How does an antibody grip a surface where greasy side chains, charges and exposed backbone lie side by side? That is the problem posed by this site on a molecular chaperone from Bacillota, whose sequence here may represent just one domain.

Target: MKLSKYEKETIILTNEEDRYYSVYTFNQGLQKRLKNFAERYPECCYLSNSTKEGSETYIIQKGRLSLNLRPPYAKERIQKALETIQMAREEKSKGS

Starting antibody Fv: VH: QVQLVQSGAEVKKPGASVKVSCKASGYSGSYYFMHWVRQAPGQGLEWMGETLPYSRRKTYNEKFKGKATMTRDTSTSTAYMELSSLRSEDTAVYYCTIRDFVNGDVAYWGQGTLVTVSS VL: DIVMTQTPLSLSVTPGQPASISCRSSQSLLGKNGDDQLEWYLQKPGQSPKLLIYKASNRASGVPDRFSGSGSGTDFTLKISRVEAEDVGVYYCFQNYDLEATFGQGTKLEIK

In silico complex, binder last:
């Protein structure tokens, strides 16, 4: 069966009772990471299903999967760096 | 304990539609396929299609594309299968079934819904 | 789609004797993890189907150990070591490797 890119989903499911996540995905990068993890730590992660069309489903213990939220770069951090460079340029031109 | 409870038997005339429901009770699994399977009188099992919770993908047996419409209401744990433009050949028992991917050793089946199409 | 072919389509067995049912797929059912996505179901008279075997060789919960599955790739076998009266019904193989899943034709098992 031929699937569109839209249909090639990644779905991560859990609830407050379960001690695991179900990770259903067509994303090859994620599949590679999960495969390597499952090979090294089979007690924590395993491949439960795969399909001809390329989906894979992994079961991974809670606590072994972390979803990191990275803050955006602070605009003021960039602004300070630019102001520091500008002040240094102004001091050099006054000296010259 | 998980139970799949289907709606009751239906008698329909050719050209009508029918909507069969399947309620999953006691199921707390995070991930499963819901399959629909039909069995005409005296015949074998025929796979009709599948849905997945929270997925936009629905896969139909090519034979039933345009004929069957599968939907799910995850808030009530209920799945629906609607057949349109019914013909006498659609007389069959219709089953819903799920497979738990965490515990691969279990399958749950509904009791079946008889749909009879006659003039 | 993947065509599933069962043989025999009908089988009469004396109680206590073994039985064997074959299932052949038109394409390999072997997944990337080394598991075959092949199941066996029994539908007893007047009942919904019941899972017997999953991933070709694993017995489902509550299934007696007289049932065993074997095979890989395209050729699969269900064996019953000693047939009992309660084993009467129709046996189906089922592939769930392709998203368009398919059943075999069924094998009716009767007691002689």
């Amino acid at each position: 069966m031929k699937l569109s890119k839209y249909e090639k989903e990644t779905i991560i499911l859990t609830n407050e009772e379960d001690r695991y996540y179900s990770v259903y995905t067509f994303n090859q990068g994620l599949q590679k990471r999960l495969k390597n993890f499952a090979e090294r730590y089979p007690e924590c992660c395993y491949l439960s299903n795969s399909t001809k069309e390329g989906s894979e489903t992994y079961i991974i213990q809670k606590g072994r999967l972390s979803l990191n939220l990275r803050p955006p770069y602070a605009k003021e951090r960039i602004q300070k760096a630019l102001e520091t460079i500008q002040m240094a340029r102004e001091e050099k031109s006054k000296g010259s | 304990q998980v139970q799949l409870v289907q709606s009751g038997a239906e008698v329909k005339k050719p050209g009508a539609s029918v909507k069969v429901s399947c309620k999953a009770s006691g199921y707390s699994g995070s991930y499963y396929f819901m399959h629909w399977v039909r069995q005409a009188p005296g015949q074998g099992l025929e796979w009709m299609g599948e849905t997945l919770p929270y997925s936009r993908r629905k896969t139909y047996n090519e034979k039933f594309k345009g004929k069957a419409t599968m939907t799910r209401d995850t808030s009530t744990s209920t799945a629906y299968m609607e057949l349109s433009s019914l013909r006498s050949e659609d007389t069959a028992v219709y089953y819903c079934t799920i497979r738990d991917f965490v515990n691969g050793d279990v399958a749950y089946w509904g009791q079946g819904t008889l749909v009879t199409v006659s003039s | 789609d993947i065509v599933m072919t069962q043989t025999p389509l009908s089988l009469s067995v004396t109680p206590g004797q073994p039985a064997s049912i074959s299932c052949r797929s038109s394409q390999s059912l072997l997944g990337k993890n080394g598991d075959d996505q092949l199941e066996w179901y029994l539908q007893k008279p007047g009942q919904s189907p019941k899972l017997l075997i999953y991933k070709a060789s694993n017995r489902a919960s509550g299934v007696p150990d007289r049932f065993s599955g074997s095979g890989s790739g395209t050729d699969f076998t269900l064996k019953i070591s000693r047939v009992e009266a309660e084993d009467v019904g129709v046996y189906y193989c089922f592939q769930n490797y392709d998203l368009e899943a398919t059943f075999g034709q069924g094998t009716k098992l009767e007691i002689k």

Nothing here has been assayed: the structures and all effects on binding are a model's predictions. Each design is compared with the reference, the best design so far. Antibody residues are marked VH or VL and numbered sequentially along each chain; unmarked residues belong to the target.

## Aromatics in VL

What happens with VL p.Gln27Trp and p.Leu99Phe? The glutamine hydrogen-bonds to Lys52, while the leucine lies against Met1, Leu3, Thr51 and Glu53.

The design ranks better and becomes the reference. The tryptophan rests on Lys52, and the phenylalanine trades Met1 for Phe26, keeping a backbone hydrogen bond to Glu53. Broader rings may bury more surface, though neither mutation can be credited alone.

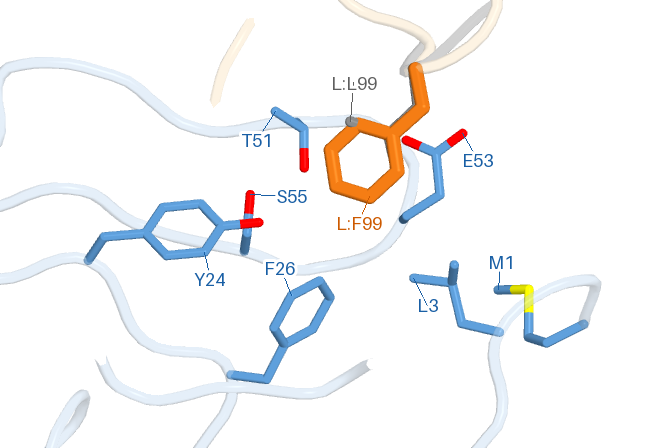
VL p.Leu99Phe near Leu3, Phe26 and Glu53, with the old side chain gray, the new one orange and target residues blue. Only one of the repeated predictions is pictured each time, with dashes for its possible hydrogen bonds; the text goes by what most predictions agree on, which may be fewer bonds.

## Serine at VL 98

VL Asp98 forms a salt bridge with Lys52 but also sits near Glu53. How does VL p.Asp98Ser fare?

It ranks far better and is carried forward. The serine touches Lys52 and hydrogen-bonds to Glu53, and the antibody shifts, bringing VH Phe101 onto Leu13. Relieving repulsion between two carboxylates probably outweighs the lost salt bridge.

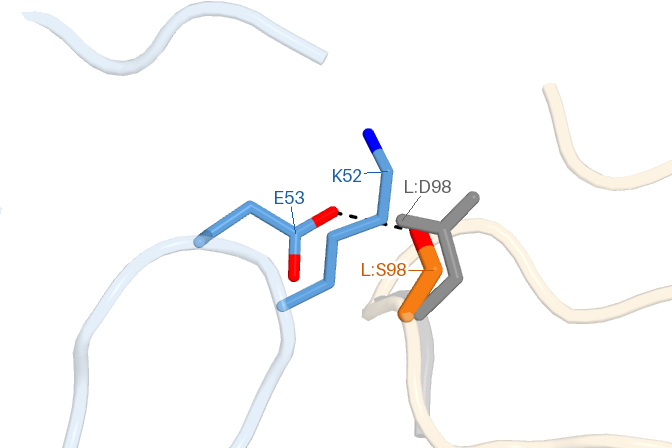
VL p.Asp98Ser beside Lys52 and Glu53.

## A shorter amide

Does VL p.Gln37Asn matter, given that the glutamine only grazes Asn49?

The ranking is about the same, and the reference stays. Asparagine brushes Asn49 just as lightly, so there seems little to gain or lose.

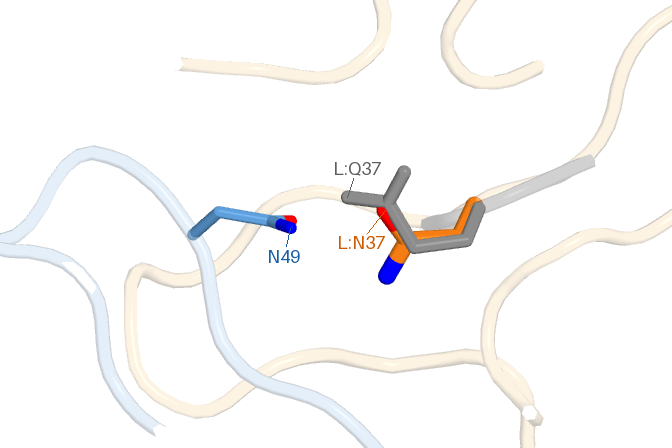
VL p.Gln37Asn beside Asn49.

## Two positions in CDR-L1

What if VL p.Trp27Gln is paired with VL p.Asn33Val? The tryptophan covers Lys52, and the asparagine touches Leu47 while hydrogen-bonding to the Ser48 backbone.

This design ranks far worse and is dropped. Glutamine regains its bond to Lys52, valine keeps only the Leu47 contact, and the pose moves. Losing the ring, the bond to Ser48, or both could be responsible.

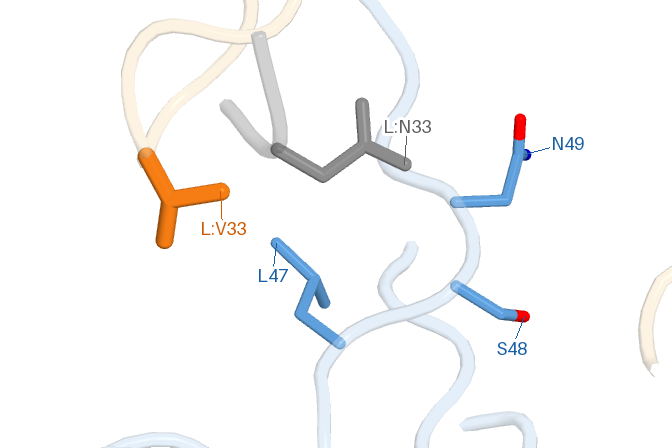
VL p.Asn33Val with Leu47, Ser48 and Asn49.

## A phenol and an acid

VL Asn33 holds Leu47 and Ser48, and VL Phe99 sits among Leu3, Phe26, Thr51 and Glu53. What do VL p.Asn33Tyr and p.Phe99Glu bring?

Together they rank far worse, and neither is kept. In a shifted pose, tyrosine meets Lys35 and Leu47 and bonds to Glu56 instead of Ser48. Glutamate hydrogen-bonds to Tyr24 but leaves Leu3 and Phe26 and puts negative charge beside Glu53, plausibly a costly exchange.

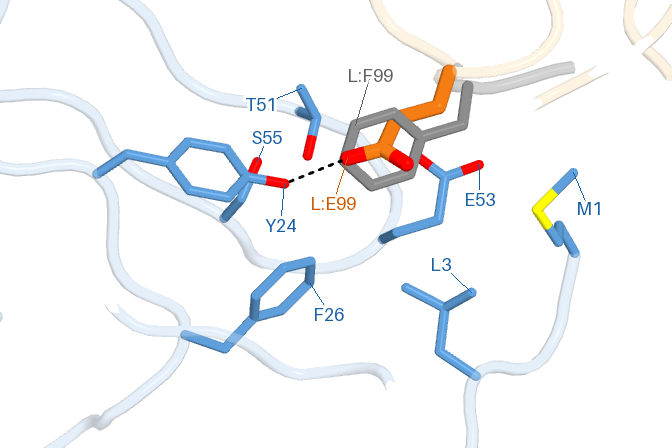
VL p.Phe99Glu among Leu3, Tyr24, Phe26 and Glu53.

## Aliphatic side chains in VH

How do VH p.Arg56Ile and p.Ala107Leu compare? The arginine leans on Tyr6 and hydrogen-bonds to it, whereas the alanine has no lasting target contact.

The pair ranks better, giving a new reference. Isoleucine lies against Tyr6 and Glu7 and retains the backbone bond to Glu9; the leucine makes no stable contact. Nonpolar packing may suit this helix, but an indirect effect of the leucine on CDR-H3 is also possible.

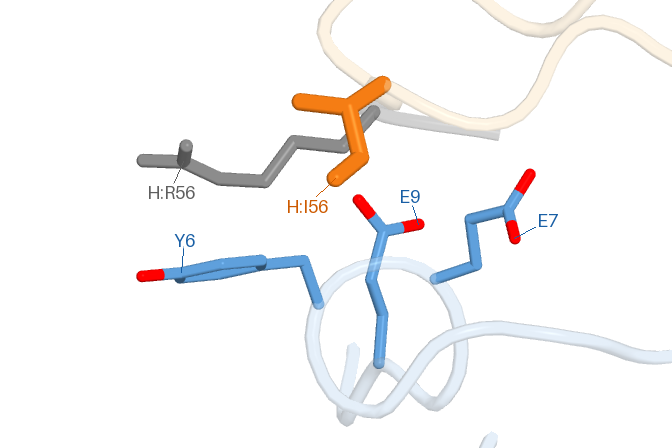
VH p.Arg56Ile with Tyr6, Glu7 and Glu9.

## Arginine and valine in VL

VL Tyr97 stretches along Ser50, Thr51 and Lys52, while VL Asn33 engages Leu47 and Ser48. What follows from VL p.Asn33Arg and p.Tyr97Val?

The result ranks worse and is set aside. Arginine preserves the Leu47 contact and the Ser48 bond. Valine keeps the backbone pairing with Lys52 but loses the ring's packing, which may be the main cost, although VL Gln37 also loses a hydrogen bond it now makes to Asn49 in the reference.

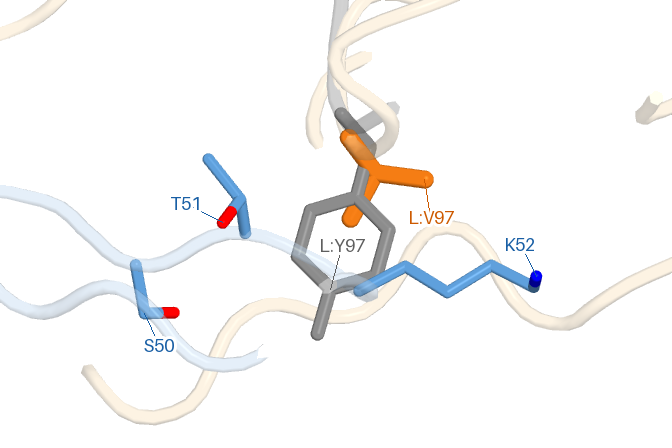
VL p.Tyr97Val along Ser50, Thr51 and Lys52.

## Tyrosine at VL 31

What does VL p.Gly31Tyr do where glycine scarcely reaches Ser50?

It ranks worse, so glycine remains. Tyrosine contacts Leu47, Asn49 and Ser50 and bonds to the Ser48 backbone, but VL Lys32 lets go of Ser50 and VL Asn33 loses its own Ser48 bond. The new contacts appear to come at the neighbors' expense.

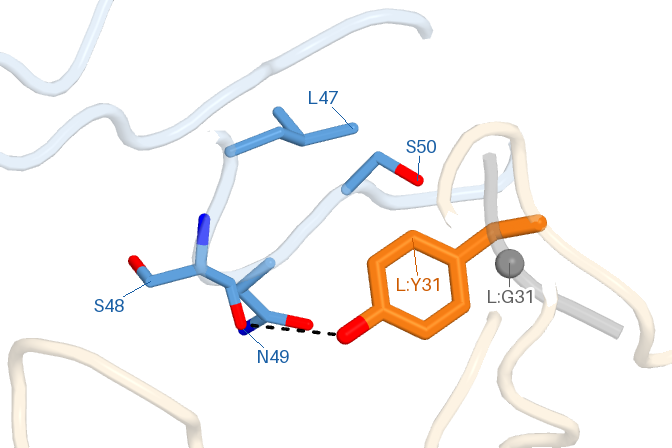
VL p.Gly31Tyr beside Leu47 through Ser50.

## Two positions in CDR-H3

VH Gly104 skims Asn49, and VH Val106 has no persistent partner on the target. Where do VH p.Gly104Leu and p.Val106Arg lead?

They rank worse and are discarded. Neither new side chain settles on the target, while VH Val102 loses its backbone bond to Ser48 and VH Phe101 leaves Ile11. That suggests a disturbed loop.

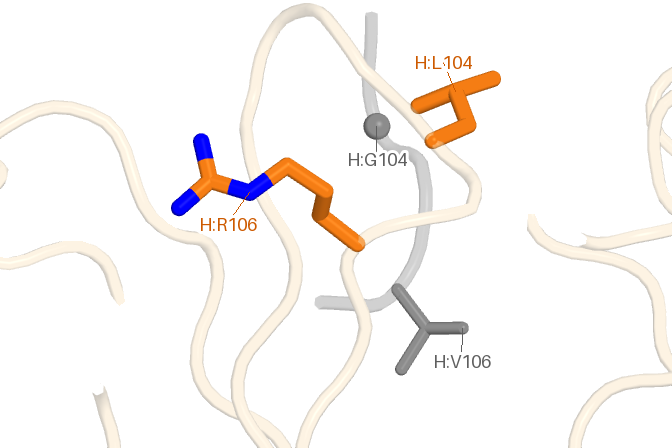
VH p.Gly104Leu and p.Val106Arg, with the old antibody overlaid on the new pose and no target residue near enough to draw.

## Leucine and tyrosine in VL

What about VL p.Gly31Leu with VL p.Phe99Tyr? The glycine just reaches Ser50, and the phenylalanine now contacts Met1, Leu3, Phe26, Thr51 and Glu53.

The reference holds, as this design ranks worse. Tyrosine adds hydrogen bonds to Tyr24 and Ser55 but loses Met1, and leucine merely grazes Asn49 and Ser50. VL Asn33 again loses its Ser48 bond, hinting that replacing the glycine is the trouble.

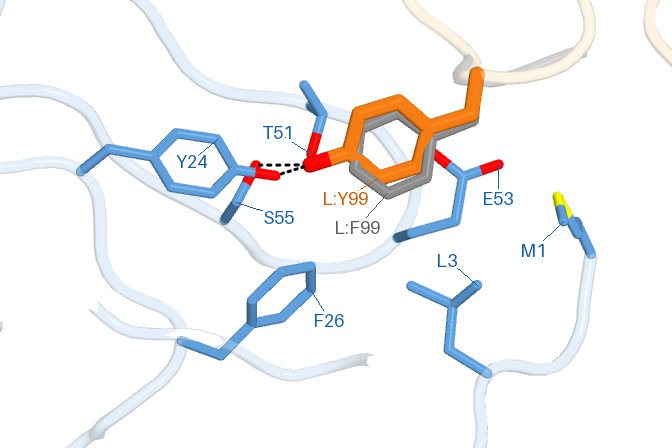
VL p.Phe99Tyr near Tyr24, Phe26 and Ser55.

## Changing charge in both chains

VH Arg57 rests on Glu7, and VL Ser98 touches Lys52 and bonds to Glu53. How does VH p.Arg57Phe perform alongside VL p.Ser98Asp?

The combination ranks far worse and is not retained. Phenylalanine contacts Leu3 as well as Glu7. Aspartate restores both the Lys52 salt bridge and the like-charge encounter with Glu53; the earlier single mutation at this position makes it the likelier cause.

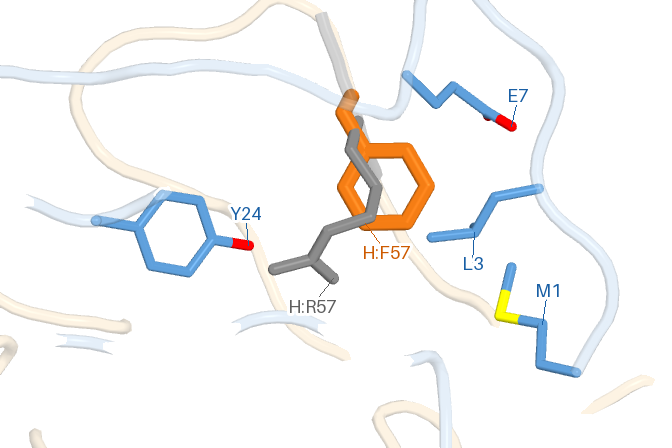
VH p.Arg57Phe with Met1, Leu3, Glu7 and Tyr24.

## Exchanging polarity

Do VH p.Val102Thr and VL p.Gln37Leu move the ranking? The valine touches Ile59 and bonds through its backbone to Ser48, and the glutamine hydrogen-bonds to Asn49.

The design ranks roughly level, leaving the reference in place. Threonine keeps valine's contacts and adds a hydrogen bond to Ser22, while leucine hardly meets Asn49. A gain and a loss may cancel, or both may be minor.

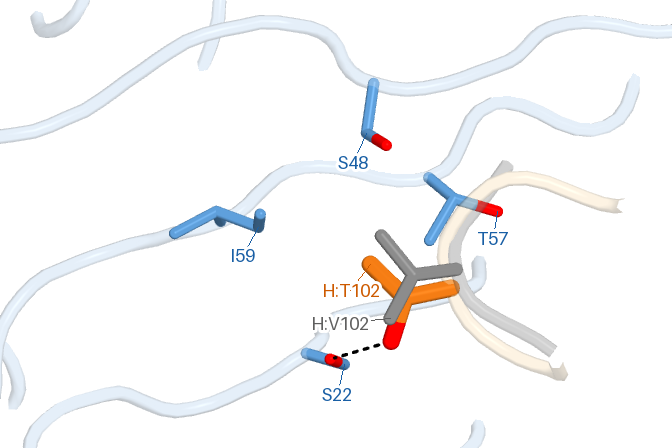
VH p.Val102Thr with Ser22, Ser48 and Ile59.

## A leucine in each chain

VH Phe101 spans Ile11, Leu13, Ser22 and Tyr24, and VL Asn33 contacts Leu47 and Ser48. What comes of VH p.Phe101Leu and VL p.Asn33Leu?

Ranking far worse, the pair is rejected. The VH leucine only brushes Leu13, and the VL leucine lies along Leu47, Ser48 and Asn49 without the hydrogen bond. Hydrophobicity alone apparently cannot stand in for a broad ring and a polar amide together.

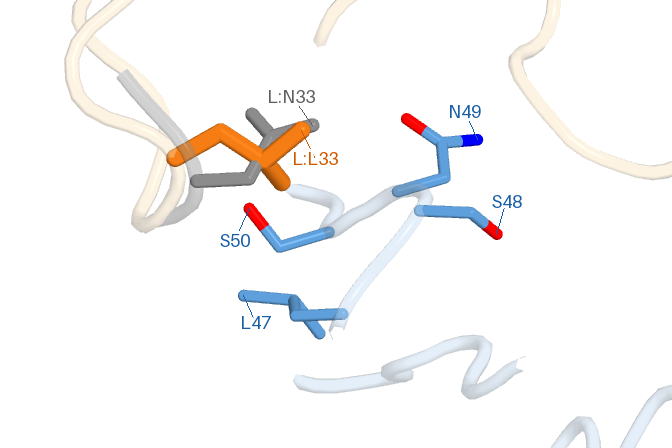
VL p.Asn33Leu beside Leu47 through Ser50.

## Trading rings and cations

What is the effect of VH p.Tyr31Arg and VL p.Lys32Trp? The tyrosine sits on Leu13, while the lysine holds Ser50 and forms a salt bridge with Glu56.

This design ranks far worse, so the reference stands. Arginine keeps Leu13 and pairs with Asp18; tryptophan keeps Ser50 but gives up Glu56. VH Phe101 also slips off Ile11 and Ser22. The new salt bridge seems unable to repay these losses.

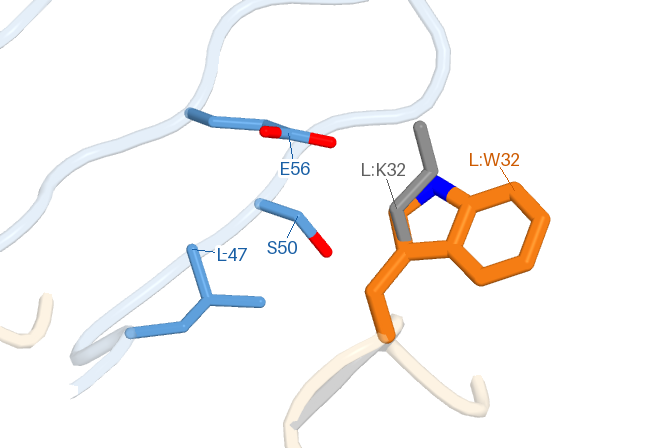
VL p.Lys32Trp near Leu47, Ser50 and Glu56.

## Leucine at VH 104

How does VH p.Gly104Leu behave alone, replacing a glycine in faint contact with Asn49?

It ranks worse and is left behind. Leucine now presses on Asn49, but again VH Val102 loses its Ser48 bond and VH Phe101 loses Ile11. Glycine probably permits a loop shape that leucine disfavors.

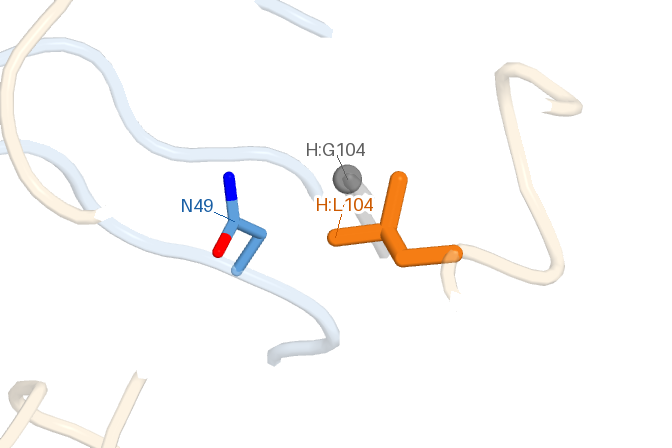
VH p.Gly104Leu beside Asn49.

## What the predictions favor

The best design carries VL p.Gln27Trp, p.Asp98Ser and p.Leu99Phe with VH p.Arg56Ile and p.Ala107Leu. It ranks far better than the start, and its interface is predicted with confidence.

Final Fv: VH: QVQLVQSGAEVKKPGASVKVSCKASGYSGSYYFMHWVRQAPGQGLEWMGETLPYSIRKTYNEKFKGKATMTRDTSTSTAYMELSSLRSEDTAVYYCTIRDFVNGDVLYWGQGTLVTVSS VL: DIVMTQTPLSLSVTPGQPASISCRSSWSLLGKNGDDQLEWYLQKPGQSPKLLIYKASNRASGVPDRFSGSGSGTDFTLKISRVEAEDVGVYYCFQNYSFEATFGQGTKLEIK

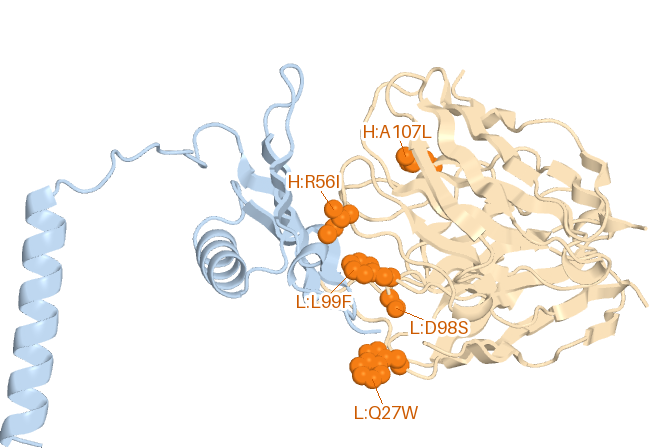
The final complex, with the target pale blue, the antibody pale orange and side chains that differ from the start as orange spheres.

The predictions favor rings on the target's broad patches: VH Phe101 across Ile11, Leu13 and Tyr24, VL Phe99 by Leu3 and Phe26, and VL Trp27 and VL Tyr97 at Lys52. VH Ile56 adds aliphatic packing on Tyr6. Between these patches, the favored designs keep VL Lys32 paired with Glu56 and VL Asn33 bonded to the Ser48 backbone. All these preferences come from paired mutations, so their individual weights are uncertain.

The clearest preferences come from single mutations: a small, neutral serine at VL 98, and glycines at VL 31 and VH 104. VL 37 and VH 102 appear more forgiving. For predicted binding, avoid acidic side chains near Glu53, and avoid bulk at those glycines, where an added contact can displace a neighbor's hydrogen bond to Ser48.